Biochemist: The target is a DUF1905 domain-containing protein from Actinomycetes, and the binder is a 91-residue minibinder.

Target sequence: MAGTGRSTAAGTRFEFEAELWRWQARTDSWVFLALPEQVSDEIADLPLPPAGFGSVKVAVTLGGSRWSTSIFPDAGRRTYVLPVKAAVRRAEKVDVGDVVRVGVETLG

Starting binder: HLSLAEDLRIIKQQILRQGREMLDDFSGQGSLKVDEIIKDLRSVLDAFEKGGFKGFKEQAAKLLKKHPESDFLAAVIKAIKQEIEERMMSQ

This is the structural model for those sequences.
Amino acid sequence: MAGTGRSTAAGTRFEFEAELWRWQARTDSWVFLALPEQVSDEIADLPLPPAGFGSVKVAVTLGGSRWSTSIFPDAGRRTYVLPVKAAVRRAEKVDVGDVVRVGVETLG
Amino acid sequence: HLSLAEDLRIIKQQILRQGREMLDDFSGQGSLKVDEIIKDLRSVLDAFEKGGFKGFKEQAAKLLKKHPESDFLAAVIKAIKQEIEERMMSQ
């Protein structure tokens, strides 16, 4: 029974590729990526503690960068979306429109 | 009746606290007016507390018309509606 036998949600890890895109927030914008629908569905089914707006705390790996953040369940996209900070984009030399390989590990 | 009013107040306060926590996680991406976003979310939640989902929808429509450029605000308002629905279903 693949993937259904885990006793805790903490430490569940996913890897995927996703494109960076810009999300307009009032007068500023952020850079995000969307987790694939399949990965998002698997995370949504994990027995995680409640968090604001259905968000999930995760550890992220992108190239040589590792940090933690919240991923937001965007109903319009039917996926979680993950913010990629400017410092990470500079360090990894990536920007809007690039496809990146991302590792995500649930924290909680 | 008093239990319902207390539940709505608690839901509002929890959503606002959790919303700020999430938005603070985003703050490293550049300039973000977290306080202004929270004020917008509070106005929608106040309208919900006062007039239920009818009040929520009316206030949400006003905010979205005022800020048509914000795909993020639209997404968060939808998420708040879902959060309220989930919390009320669990009572």

What is the site like?

Structural biologist: It spans several strands, neighbouring loops and part of a helix. Every structure here is modelled, and every verdict on binding is a prediction drawn from that modelled interface, not a measurement.

Biochemist: Each trial is compared with the parent sequence, the best design so far. What happens with glutamate in place of Arg9, in helix 1?

Structural biologist: It greatly outperforms the start in silico and becomes the parent sequence. Neither residue makes steady target contact, but elsewhere binder Asp24 and Asp25 gain backbone hydrogen bonds to target Lys85, and some packing rearranges. The charge reversal may suit a site bearing lysines and arginines, though no direct contact explains it.

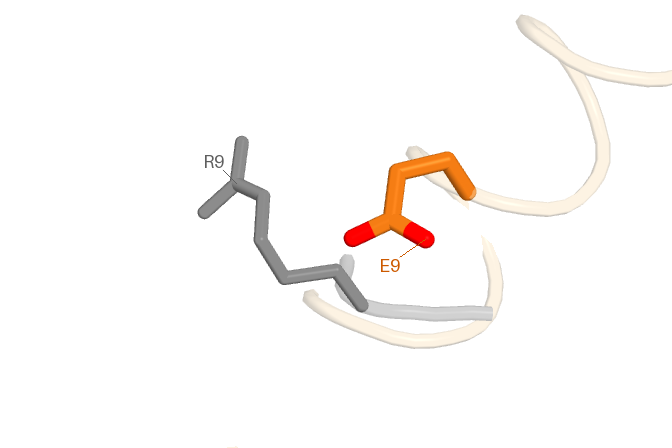
Glutamate (orange) in place of Arg9 (gray, overlaid from the old binder), with no target residue, otherwise blue, near enough to draw. Only one of the repeated predictions is pictured each time, with dashes for its possible hydrogen bonds; only those that persist from model to model count as bonds in the text.

Biochemist: Alanine in place of Gly19, in the same helix?

Structural biologist: That underperforms badly, with no reliable predicted placement. Glycine just grazes target Phe53, so there may be no room for even a methyl group.

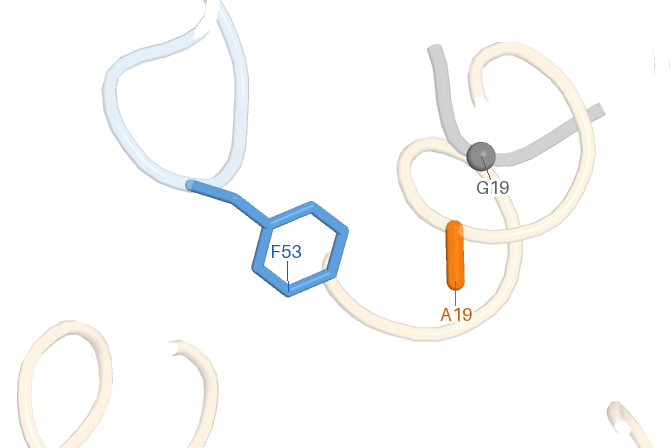
Alanine in place of Gly19, with target Phe53.

Biochemist: Leucine in place of Val34, in helix 2?

Structural biologist: It underperforms by a wide margin. Leucine keeps valine's contacts with target Ser29 and Trp30 and reaches Asp28 too, but binder Asp25 loses its bond to target Lys85. The extra bulk may disturb the fit.

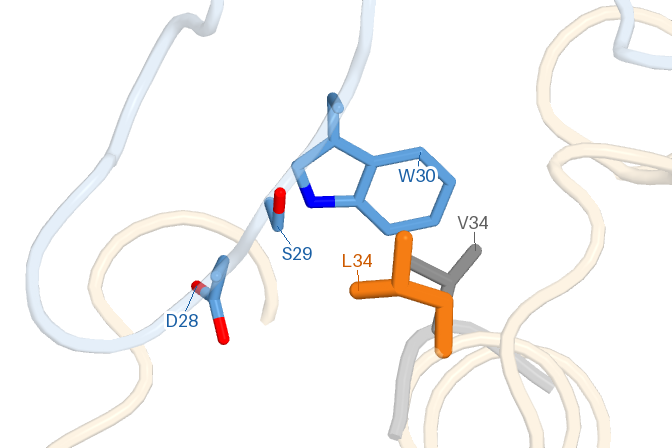
Leucine in place of Val34, with target Asp28, Ser29 and Trp30.

Biochemist: What about serine in place of loop residue Glu69, with tryptophan in place of Ala79 and phenylalanine in place of Ile80 in helix 4?

Structural biologist: Together they strongly underperform, and the model finds no convincing arrangement. In the parent sequence, Glu69 skims target Thr27, while Ala79 and Ile80 lie beside target Phe53. Two added aromatics could crowd that ring, but no replacement is isolated.

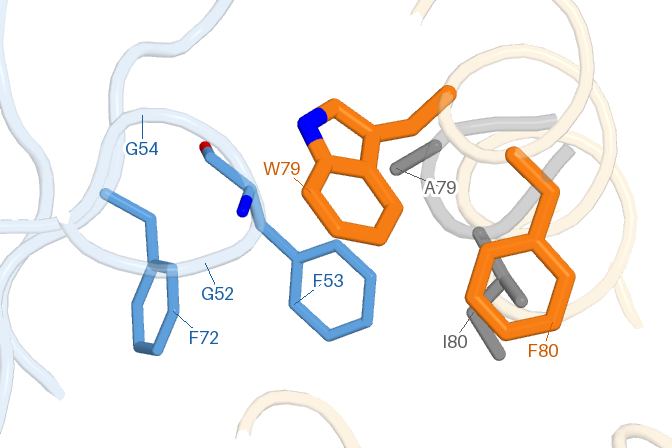
Tryptophan and phenylalanine in place of Ala79 and Ile80, with target Phe53 and Phe72.

Biochemist: Asparagine in place of Asp24, in helix 1?

Structural biologist: The variant heavily underperforms in silico. The binder shifts, losing backbone hydrogen bonds from positions 24 and 25 to target Lys85 and from Phe26 to target Trp30. Asparagine is similarly sized but neutral, suggesting that aspartate's charge helps position this segment.

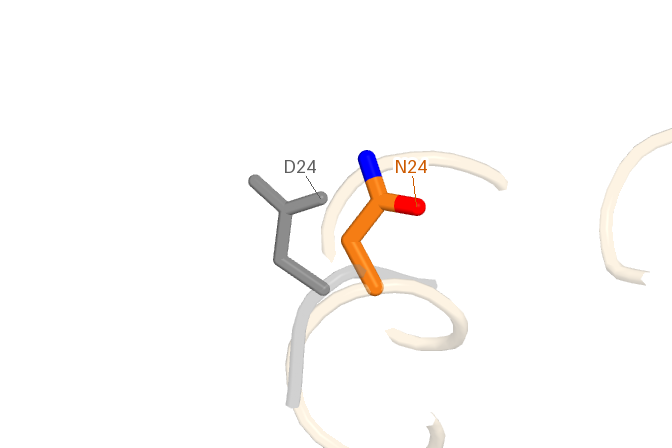
Asparagine in place of Asp24, with no target residue near enough to draw.

Biochemist: Tryptophan in place of Glu21, leucine in place of Gly28 and leucine in place of Lys33?

Structural biologist: This trial greatly underperforms, leaving the placement uncertain. In the parent sequence, Glu21 in helix 1 forms a salt bridge with target Lys57, loop Gly28 bonds backbone to backbone with target Ala86, and Lys33 in helix 2 brushes target Thr27. Added bulk or lost loop flexibility could be responsible.

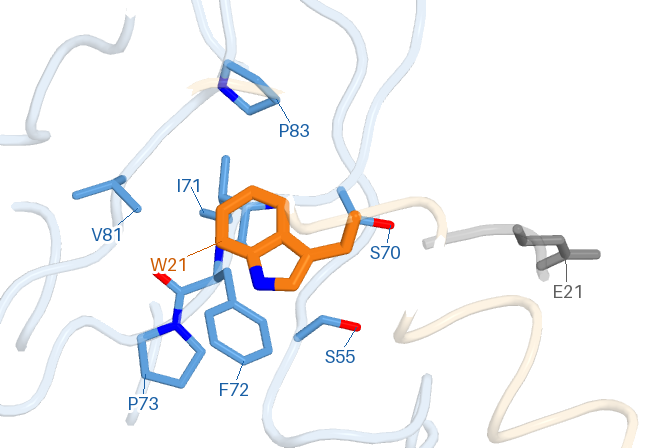
Tryptophan in place of Glu21, overlaid on the earlier pose, with target Ser55, Ser70 and Phe72.

Biochemist: Isoleucine in place of Gln18, leucine in place of Ile38 and tyrosine in place of Ala79?

Structural biologist: They underperform severely, without a dependable pose. Gln18 in helix 1 normally rests against target Ala51, Gly52 and Phe53, and Ile38 in helix 2 against target Trp30. An aromatic at binder position 79 is again suspect, but any of the three might spoil the packing.

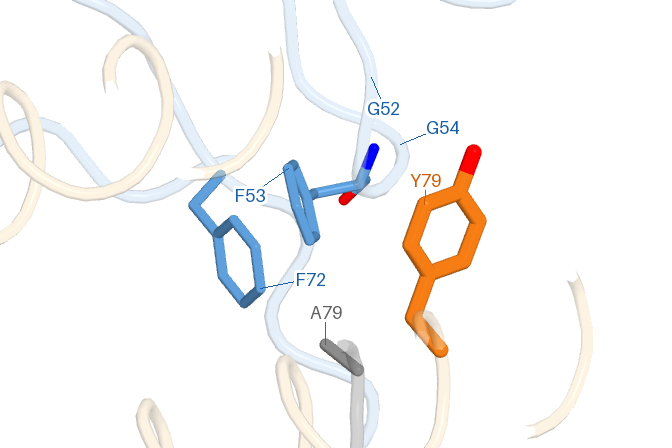
Tyrosine in place of Ala79, overlaid on the earlier pose, with target Phe53 and Phe72.

Biochemist: Threonine in place of Val34?

Structural biologist: It outperforms the parent sequence in silico and is carried forward. Contacts with target Ser29 and Trp30 persist, and binder Asp25 gains a hydrogen bond to target Thr69. Threonine is valine-sized but less hydrophobic, which may suit this partly polar loop.

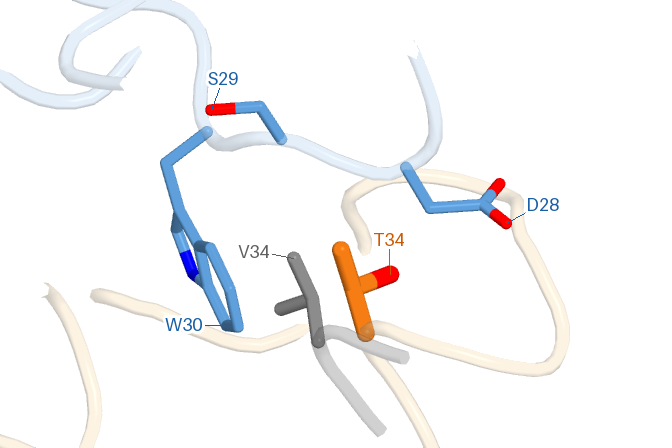
Threonine in place of Val34, with target Asp28, Ser29 and Trp30.

Biochemist: Glutamate in place of Gln18, serine in place of Glu21 and, in helix 4, glycine in place of Asp71?

Structural biologist: The result is about level, so the parent sequence stays. Glutamate covers the same target loop as glutamine, serine replaces the salt bridge to target Lys57 with a hydrogen bond, and glycine retains the backbone bond to target Gln24.

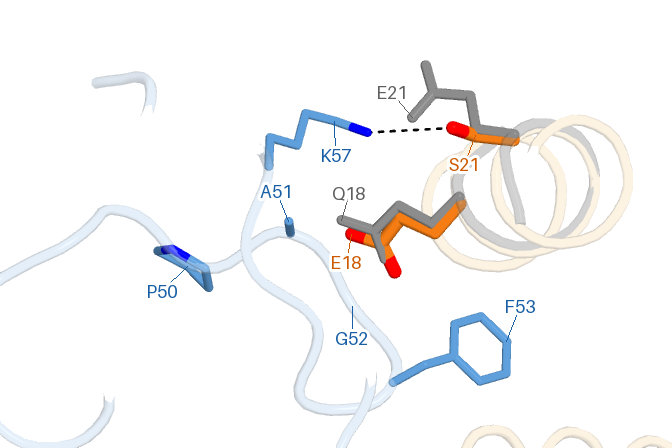
Glutamate and serine in place of Gln18 and Glu21, with target Ala51, Gly52, Phe53 and Lys57.

Biochemist: Alanine in place of Gly19, aspartate in place of Gly28 and glutamate in place of Gln59?

Structural biologist: The combination underperforms sharply and yields no trustworthy pose. Gln59, in helix 3, has no steady contact to lose. The alanine near target Phe53 is damaging alone, so the effect of changing Gly28 beside target Ala86 remains unknown.

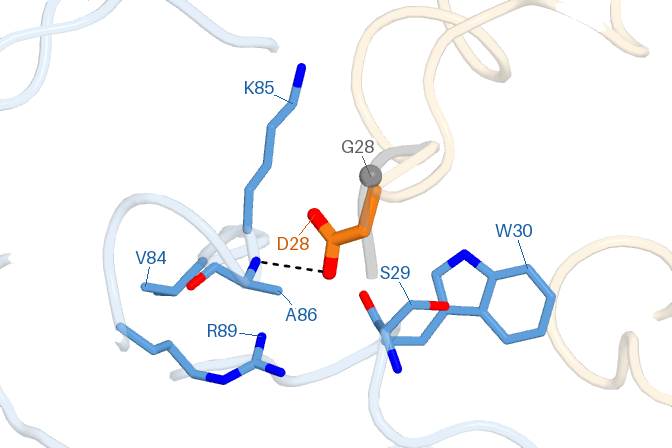
Aspartate in place of Gly28, with target Trp30, Lys85, Ala86 and Arg89.

Biochemist: Threonine in place of Ser27, in the loop after helix 1?

Structural biologist: In silico, it underperforms by far. Serine's backbone bond to target Lys85 disappears, as does that of binder Asp24. Threonine's branched side chain may distort the turn that presents them.

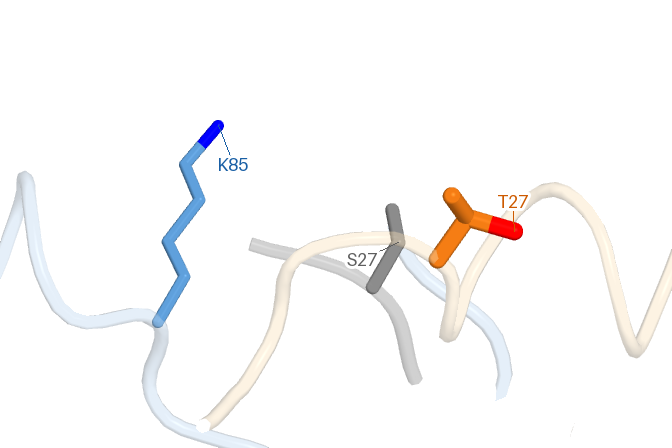
Threonine in place of Ser27, with target Lys85.

Biochemist: Aspartate in place of Ile38?

Structural biologist: That greatly underperforms. Isoleucine lies against target Trp30, which aspartate scarcely reaches, and binder Gln29 loses its bond to the backbone of target Val84. A short, charged side chain is probably poor cover for the indole ring.

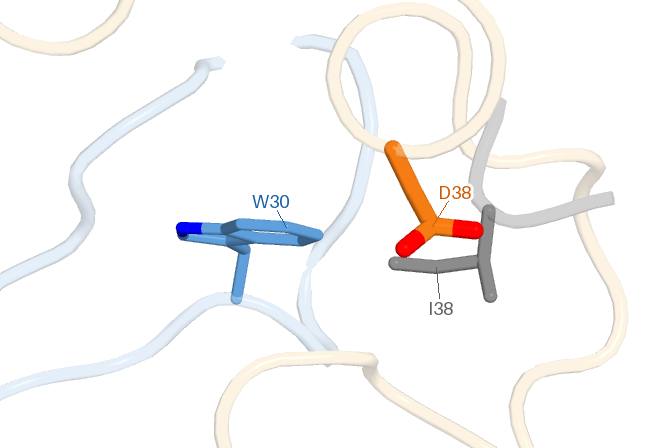
Aspartate in place of Ile38, with target Trp30.

Biochemist: Serine in place of Asp71?

Structural biologist: It roughly matches the parent sequence and is not kept. Packing and a backbone bond with target Gln24 give way to a hydrogen bond with target Trp23, apparently an even trade.

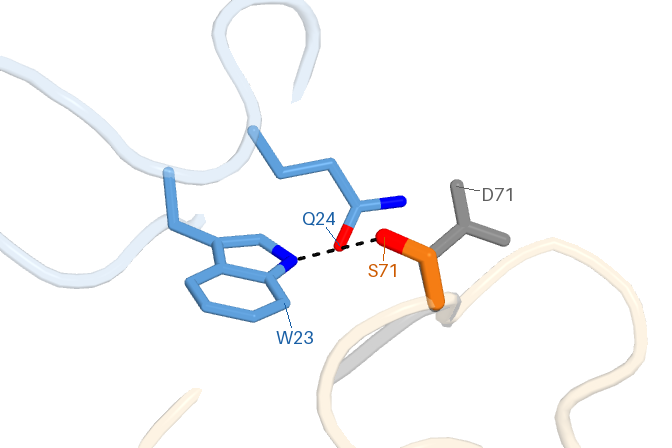
Serine in place of Asp71, with target Trp23 and Gln24.

Biochemist: Alanine in place of Thr34?

Structural biologist: The prediction hardly moves, and threonine stays. Alanine loses target Ser29 but still touches Trp30. The hydroxyl therefore looks dispensable; considering valine and leucine too, this position seems to prefer limited hydrophobic bulk.

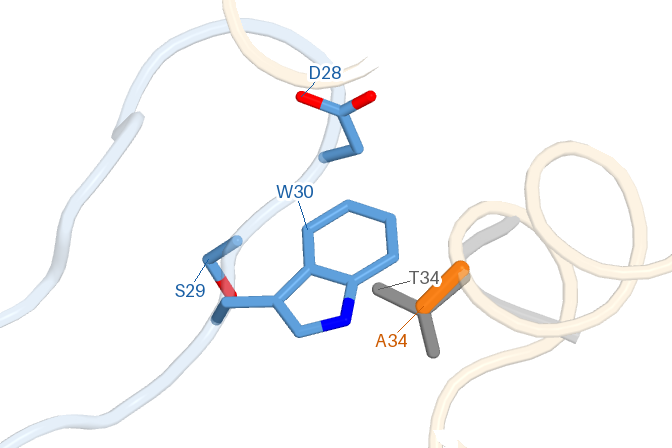
Alanine in place of Thr34, with target Asp28, Ser29 and Trp30.

Biochemist: Tryptophan in place of Asp24, glutamate in place of Phe26 and leucine in place of the binder's Phe72?

Structural biologist: The set underperforms drastically and docks differently. Binder Phe26, in helix 1, originally nestles against target Phe32, Phe72 and Pro83, while binder Phe72, in helix 4, meets target Trp23 and Trp30. Now glutamate only grazes target Ser68, leucine sits on target Thr69 and Ser70, and tryptophan lacks aspartate's bond to target Lys85. Lost aromatic packing plausibly contributes, though the effects cannot be separated.

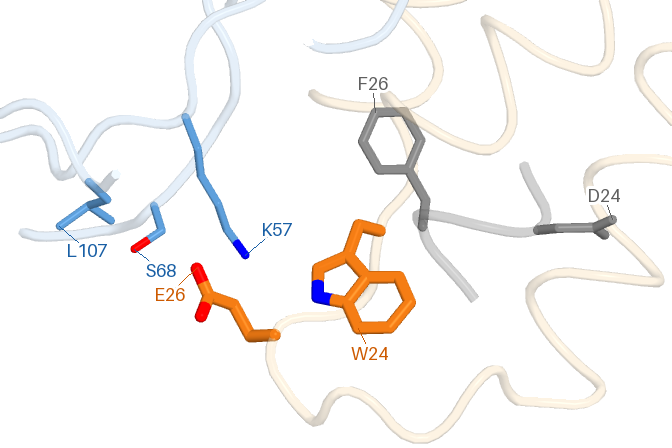
Glutamate and tryptophan in place of Phe26 and Asp24, old binder overlaid on the new pose, with target Lys57, Ser68 and Leu107.

Biochemist: Tryptophan in place of Met22, in helix 1?

Structural biologist: It underperforms in silico. Methionine touches target Phe53 and Phe72, whereas tryptophan keeps only Phe53, and binder Asp25 takes over Glu21's salt bridge to target Lys57. A flexible chain probably fits these rings better than a rigid indole.

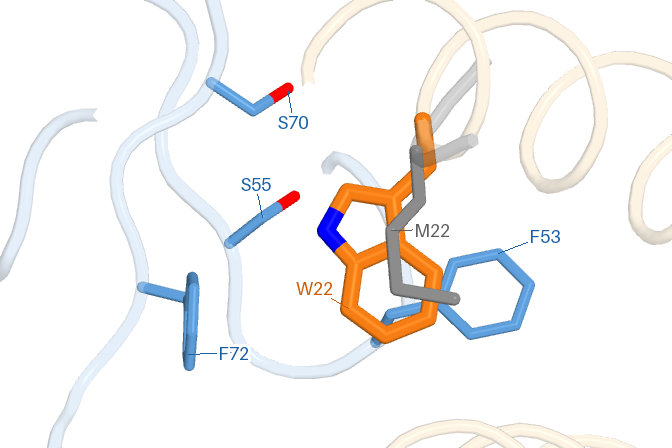
Tryptophan in place of Met22, with target Phe53, Ser55, Ser70 and Phe72.

Biochemist: Lysine in place of Leu32, threonine in place of Asp71 and methionine in place of Ala79?

Structural biologist: This trial outperforms the parent sequence in silico, and all three are kept. Threonine preserves the contacts with target Gln24 and adds a hydrogen bond to target Trp23. Methionine settles against target Phe53, which alanine only brushes. Position 32, in helix 2, has no steady contact either way. No single replacement can take the credit.

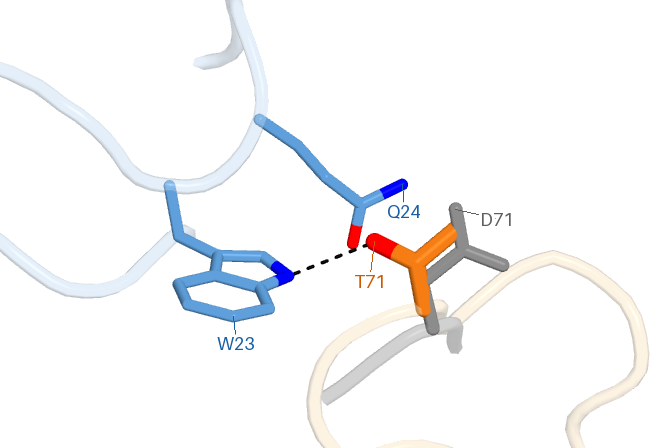
Threonine in place of Asp71, with target Trp23 and Gln24.

Biochemist: Serine in place of Glu21, by itself?

Structural biologist: It performs about equally, leaving the parent sequence unchanged. A hydrogen bond to target Lys57 again replaces the salt bridge, so a charge seems unnecessary here.

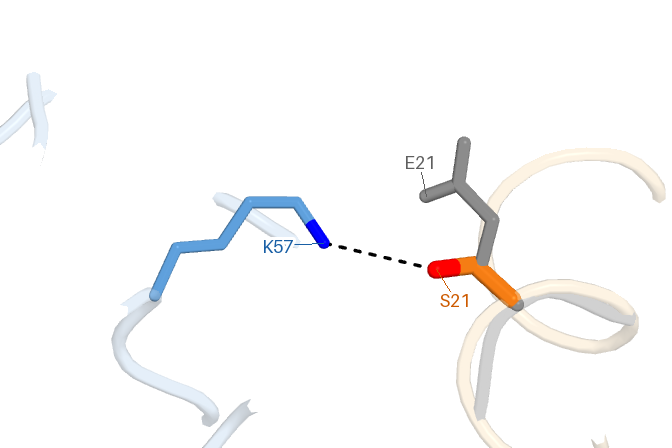
Serine in place of Glu21, with target Lys57.

Biochemist: Which design is best overall?

Structural biologist: The one carrying Glu9, Lys32, Thr34, Thr71 and Met79. It far outperforms the start in silico, with a confidently predicted interface.

Its sequence: HLSLAEDLEIIKQQILRQGREMLDDFSGQGSKKTDEIIKDLRSVLDAFEKGGFKGFKEQAAKLLKKHPESTFLAAVIKMIKQEIEERMMSQ

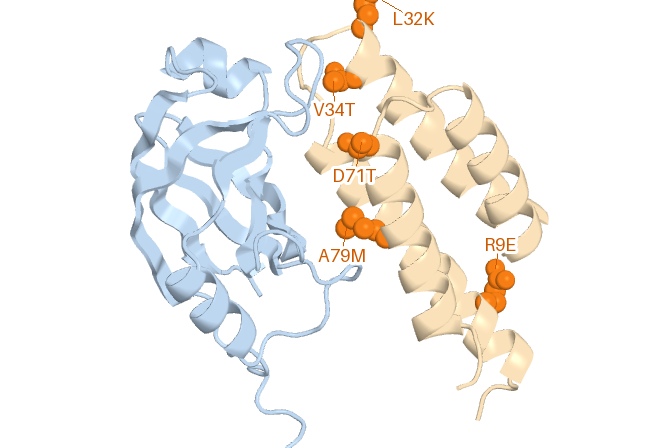
The final complex, with the target pale blue, the binder pale orange and side chains differing from the start as orange spheres.

Biochemist: So what does this target want from a binder?

Structural biologist: The predictions favor hydrophobic cover for its aromatic residues: binder Met22, Met79 and Ile80 on target Phe53; binder Phe26 on target Phe32 and Phe72; and binder Ile37, Ile38 and Phe72 on target Trp30. Alongside, binder Asp24 through Gln29 supply hydrogen bonds, notably to target Ser70, Lys85, Ala86 and Arg89.

On the binder, they also favor acidic residues at 9 and 24, glycine at 19, serine at 27, and threonine or alanine at 34, while 21 and 71 tolerate small polar alternatives. They disfavor added bulk at 19, 22, 27 or 34 and aspartate at 38. Aromatics at 79 and replacements of Gly28 look risky too, though that evidence comes only from combinations.